Designing a nanobody against a bacterial tetratricopeptide repeat protein

This site posed a problem of mixed chemistry. Its helices carried aromatic and aliphatic side chains interspersed with glutamates, so a binder had to cover greasy surface without stranding nearby charges. All structures and effects described here came from a predictive model, and real binding may differ.

Target sequence: MERQDLVLLMEAGYVYMGMGRFDEAREVFEGISVLSPASEIPLVALGTVFFATKQFERAVAFYKKALALKGDSSFARAYLGEALLFKGKKSEGIKELEKASLLDPSGTAGEFARSLMEAVKNGFVPPTKESHA

Starting nanobody: QVQLVETGGGLVQPGGSLKLSCAASGSIAIFEKVGWYRQAPGKQRELVATMFFTGTTFSEDSVKGRFTISRDNAKNTVYLQMNSLKPEDTAVYYCNARGIFDDDEEYWGQGTQVTVSS

The two are predicted to dock like this:
């Protein structure tokens, strides 16, 4: 798939995400992953859909799948770190955020990772989806 | 090319509130990061609050609990709700956005003045 086509299709998925139409976003990103099976980009996006719907275990699985295709993906590591924190795996989450920061010293993924690590240092505790069943 | 336009600044007394708006000429759903920065006279521009694509938000320690960033994707608008304003919050406030596919795709608004004075 040409990069221009990938970007256009990904934008459609992100518009659905922004509308809160998560099932449609997921279908778009799944379709892109079939059309471009070597690209980690739609797998990261699928992870973000599951994260937005509080399915943190599935989000982790998709971020790891993206890292299997591109081990130095700073966004996949940053978002994996976030999802691990929300699963209660603080140590594992911080480890992935540190990797993202090193991979991306000046970009958005690195900035996200450093901001989240600072928040945790200052007492941030992720809200849990369930709590009391 | 996306244009960002801030509105909602003005003069307010200490303890007051303002809500800043940043209207984008394109979809804000495709930005990896949106945020607010401020620059007081004689100081460096500093981060105030950011929201990343996943919805996760961060605020500078000096505004934590008082300022809240939010967005309305249907209106392509980012907001900064500012409560319990203090004289040290006086600054020009800038909207910023960074593209999801290209870290060099960064946009800035022209800023809106916030003045907190008794």

Numbering runs sequentially along each chain, without an antibody scheme. Every replacement was made in the binder and judged against the parent sequence, meaning the best design up to that point.

The first variant combined Lys33Leu in CDR1 with Phe101Glu in CDR3. Lys33 had formed a salt bridge with target Glu111, while Phe101 lay against target Val7, Met10 and Tyr14. The prediction suggested far poorer binding, and no reliable pose emerged. Removing a charge pair and placing a carboxylate on a greasy patch could each have been responsible.

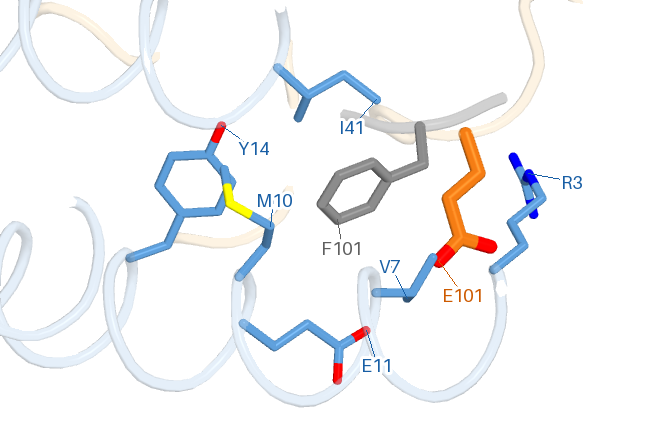
Phe101Glu, overlaid on the parent pose near target Val7, Met10 and Tyr14, with the old side chain gray, the new one orange and target residues blue. Each close-up shows one of several predicted models, with close polar atoms joined by dashes; only those that persist from model to model count as bonds in the text.

Phe52Asn changed a CDR2 ring that rested on target Thr108, Glu111 and Phe112. With it applied, contact with the target was expected to weaken sharply. The model could not place this binder confidently, perhaps because a small polar amide could not cover the same surface.

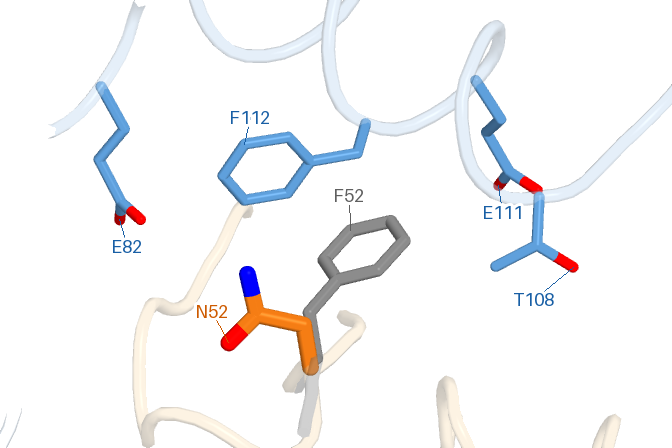
Phe52Asn, overlaid on the parent pose beside target Thr108, Glu111 and Phe112.

Phe53Ile altered the neighboring ring, which touched target Tyr14, Met17 and Thr48. The computed outcome was a large gain, and this became the parent sequence. Ile53 kept only Tyr14, while binder Asp103 lost both a hydrogen bond to target Thr108 and an unfavorable approach to target Asp104. A smaller side chain may have seated more easily, but the contacts alone did not explain the gain.

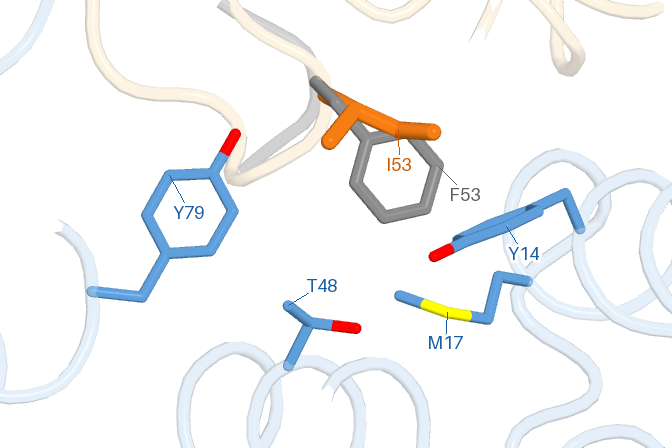
Phe53Ile with target Tyr14, Met17, Thr48 and Tyr79.

Phe52Leu put an aliphatic group where the ring met target Thr108, Glu111 and Phe112. This binder was predicted to engage far less tightly than the parent. Leu52 reached only Phe112, the pose shifted, and Lys33 lost its salt bridge. Hydrophobicity alone seemed insufficient here.

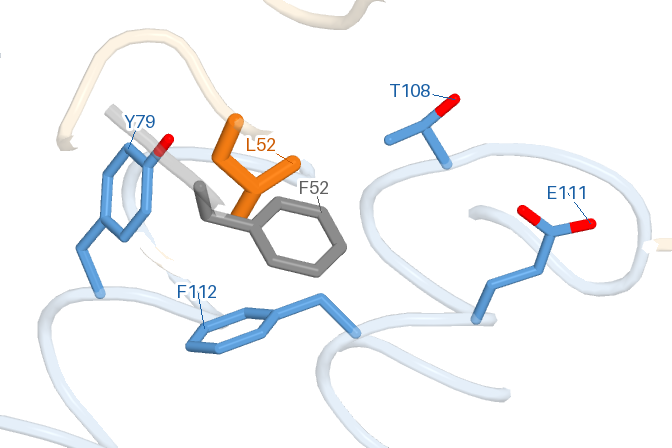
Phe52Leu with target Thr108, Glu111 and Phe112.

Phe58Asn and Phe101Trp came together. In the parent, Phe58 of CDR2 covered target Phe112, Ser115, Leu116 and Ala119, and Phe101 touched target Val7 and Ile41. Modelling suggested much poorer binding and gave no dependable pose. Lost nonpolar cover at 58 or excess bulk at 101 could have accounted for that.

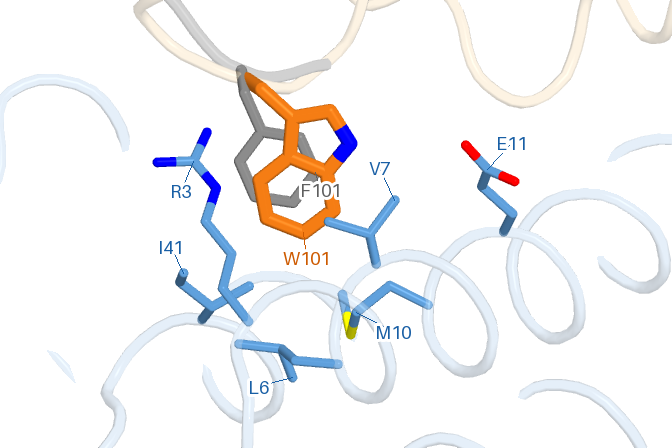
Phe101Trp with target Val7, Met10 and Ile41.

Phe52Trp was paired with Phe58Ile, changing both rings that leaned on target Phe112. Predicted binding stayed about the same, so the parent was retained. Trp52 preserved all three partners of Phe52, Ile58 held only target Ser115 and Leu116, and binder Arg98 gained a hydrogen bond to target Thr108. Both replacements may have been tolerated, or one may have offset the other.

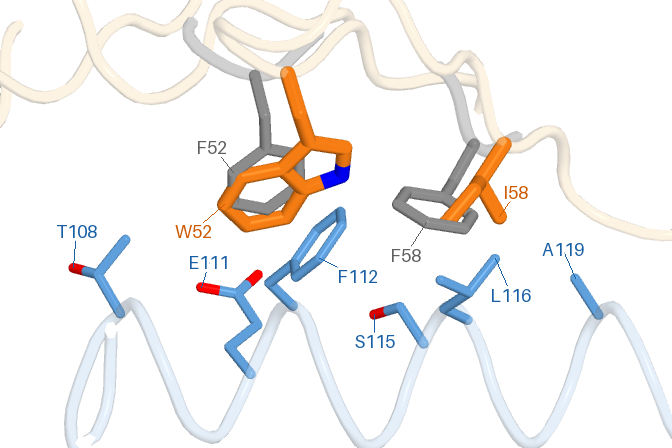
Phe52Trp and Phe58Ile with target Thr108, Glu111, Phe112, Ser115 and Leu116.

Phe58Trp enlarged the ring lying along the target helix from Phe112 to Ala119. The computed result was a heavy loss. Trp58 touched Ser115 and hydrogen-bonded to target Glu118 but left Phe112, Leu116 and Ala119. The indole probably fitted this patch poorly, and its polar bond did not compensate.

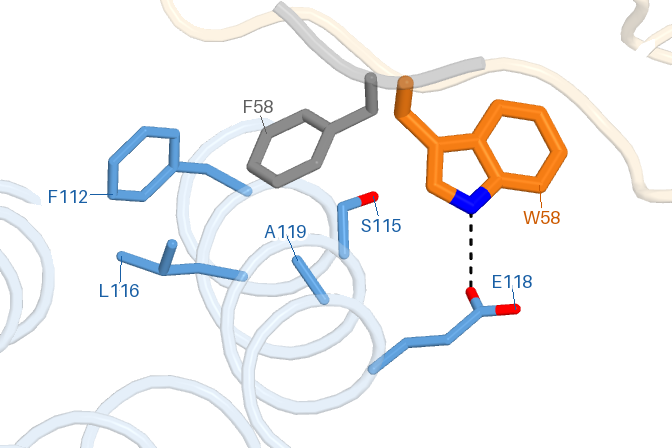
Phe58Trp with target Phe112, Ser115, Leu116 and Glu118.

Glu32Gln neutralized a CDR1 residue that contacted target Phe75 and Thr108 and hydrogen-bonded to target Tyr79. This binder was expected to hold more tightly, and it became the parent sequence. Gln32 kept those interactions, and both it and Ile53 now packed against Tyr79. An amide likely cost less to bury among aromatic rings than a carboxylate did.

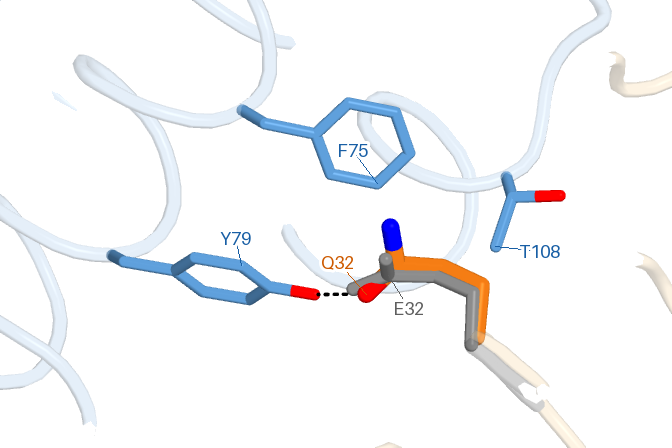
Glu32Gln with target Phe75, Tyr79 and Thr108.

Lys33Asn shortened and neutralized the partner of target Glu111. The model pointed to far poorer binding. Asn33 hydrogen-bonded to target Thr108 instead, the pose moved, and framework Asn73 lost its bond to the backbone of target Gly18. A long, positive side chain appeared to help anchor the binder.

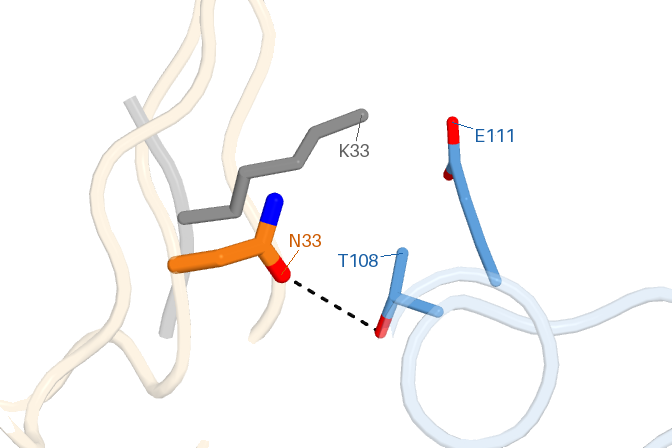
Lys33Asn with target Thr108 and Glu111.

Asp103Glu lengthened a CDR3 acid that touched target Gly107, hydrogen-bonded to Thr108 and sat near Asp104. Binding was predicted to remain roughly unchanged, and Asp103 stayed. Glu103 made no lasting target contact, so the lost bonds may have been balanced by relief from charge repulsion.

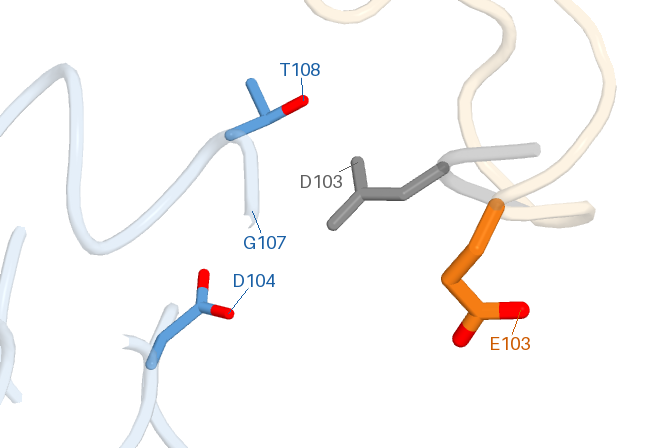
Asp103Glu with target Asp104, Gly107 and Thr108.

Phe58Ser removed the ring covering target Phe112, Ser115 and Leu116. The predicted outcome was a large loss. Ser58 only grazed Ser115, and binder Thr54 lost a hydrogen bond to target Glu82. Together with the tryptophan result, this suggested a need for a nonpolar group of the proper size.

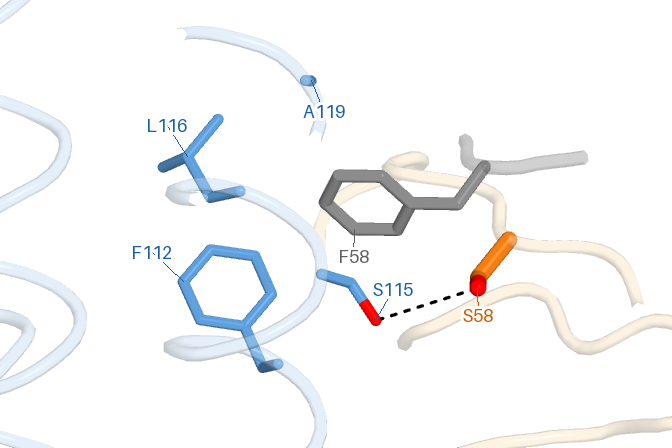
Phe58Ser with target Phe112, Ser115 and Leu116.

Thr56Arg replaced a CDR2 residue that hydrogen-bonded to target Glu82 and touched Phe112. The variant was modelled as binding less tightly than the parent. Arg56 formed a salt bridge with Glu82 and contacted target Phe86 and Phe112, but the pose shifted and binder Thr54 and Asn73 lost hydrogen bonds. Accommodating the long side chain apparently cost more than the charge pair returned.

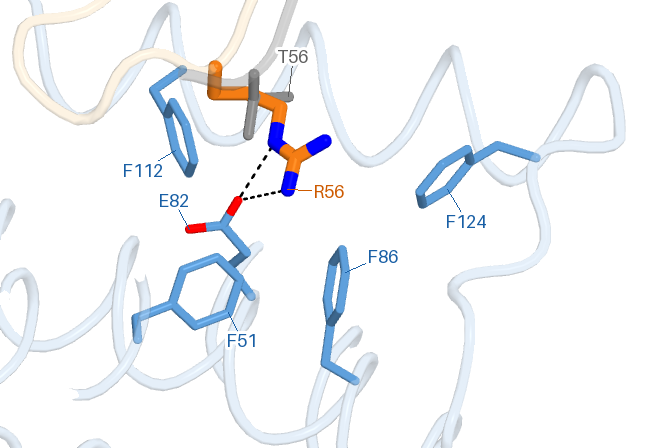
Thr56Arg with target Glu82, Phe86 and Phe112.

Ile30His, at a CDR1 position touching target Glu11, was combined with Phe52Leu, at the ring on Thr108, Glu111 and Phe112. The calculation suggested much poorer binding. His30 added target Val7, but Leu52 again held only Phe112 and the binder moved. Since Phe52Leu had been costly alone, the effect of histidine remained unclear.

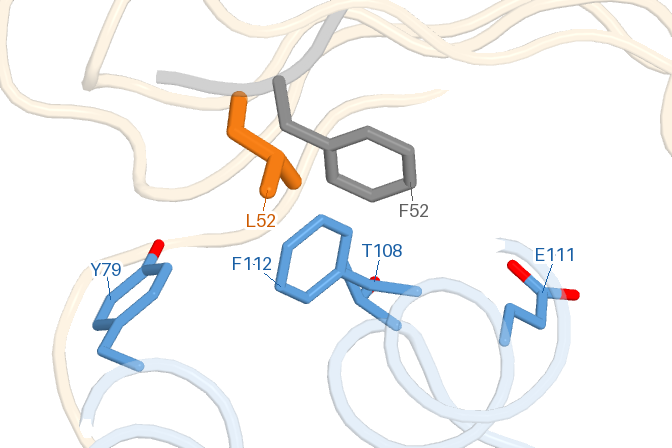
Phe52Leu with target Tyr79, Thr108, Glu111 and Phe112.

Ala29Asp was also tried with Phe52Leu, adding an acid where CDR1 had brushed target Tyr14, Val15 and Gly18. The interaction was expected to weaken greatly. Asp29 lay against Val15, Leu52 touched target Tyr79 and Phe112, and the Lys33 salt bridge disappeared as the pose shifted. The missing ring was again a plausible cause.

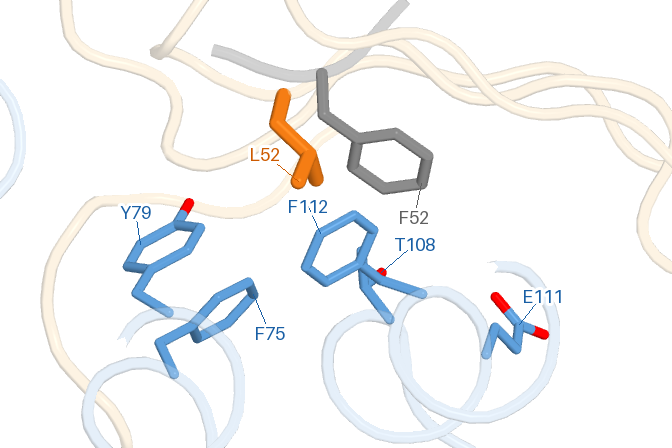
Phe52Leu with target Phe75, Tyr79, Thr108 and Phe112.

Lys33Arg and Ile100Leu changed the partner of target Glu111 and a CDR3 residue resting on target Tyr14. The computed outcome was a gain, and both were carried forward. Arg33 kept the salt bridge and added target Thr108, Leu100 reached target Glu11 as well as Tyr14, and binder Arg98 also paired with Glu111. Better charge pairing or broader packing could have helped, but neither replacement was tested alone.

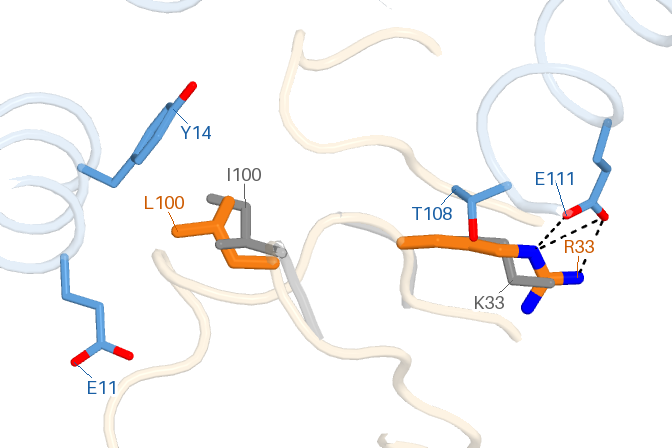
Lys33Arg and Ile100Leu with target Glu11, Tyr14, Thr108 and Glu111.

Ser27Ala and Ile30Phe altered CDR1 residues that skimmed target Val15 and touched target Glu11, respectively. This binder was predicted to engage less tightly than the parent. Ala27 still skimmed Val15 and Phe30 spread onto target Tyr14 and Val15, but Arg98 lost its salt bridge. That loss may have outweighed the extra packing, though the two replacements could not be separated.

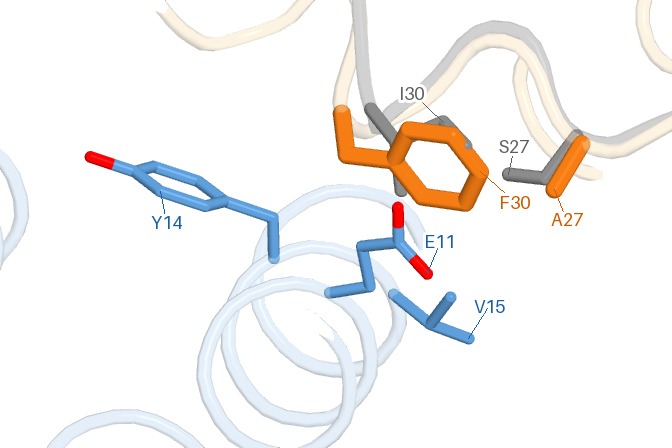
Ser27Ala and Ile30Phe with target Glu11, Tyr14 and Val15.

The best design overall carried Glu32Gln, Lys33Arg, Phe53Ile and Ile100Leu. It had a confidently modelled interface and was predicted to bind far better than the starting nanobody.

Final sequence: QVQLVETGGGLVQPGGSLKLSCAASGSIAIFQRVGWYRQAPGKQRELVATMFITGTTFSEDSVKGRFTISRDNAKNTVYLQMNSLKPEDTAVYYCNARGLFDDDEEYWGQGTQVTVSS

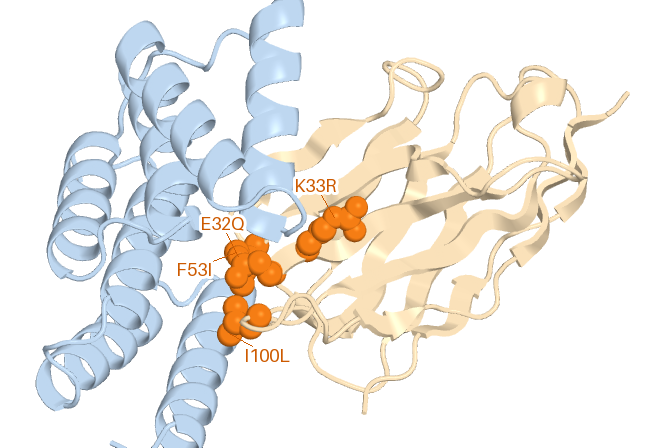
The final complex, with the target pale blue, the binder pale orange and the side chains that differ from the start as orange spheres.

The predictions favored a binder that covered target Phe112 and its neighbors with an aromatic ring at 52 and phenylalanine at 58. Tryptophan at 52 and isoleucine at 58 were tolerated as a pair. Target Glu111 was best met by a long cation at 33, supported by Arg98, and the Phe75 and Tyr79 patch by a neutral amide at 32. Around target Tyr14, the favored design used aliphatic residues at 53 and 100. It kept Phe101 against target Val7 and Met10, although that position was never varied alone, and a compact Thr56 bonded to target Glu82.

The predictions argued against leucine or asparagine at 52, serine or tryptophan at 58, asparagine at 33 and arginine at 56. New polar bonds did not rescue variants that gave up nonpolar cover around target Phe112 or shifted out of the parent pose.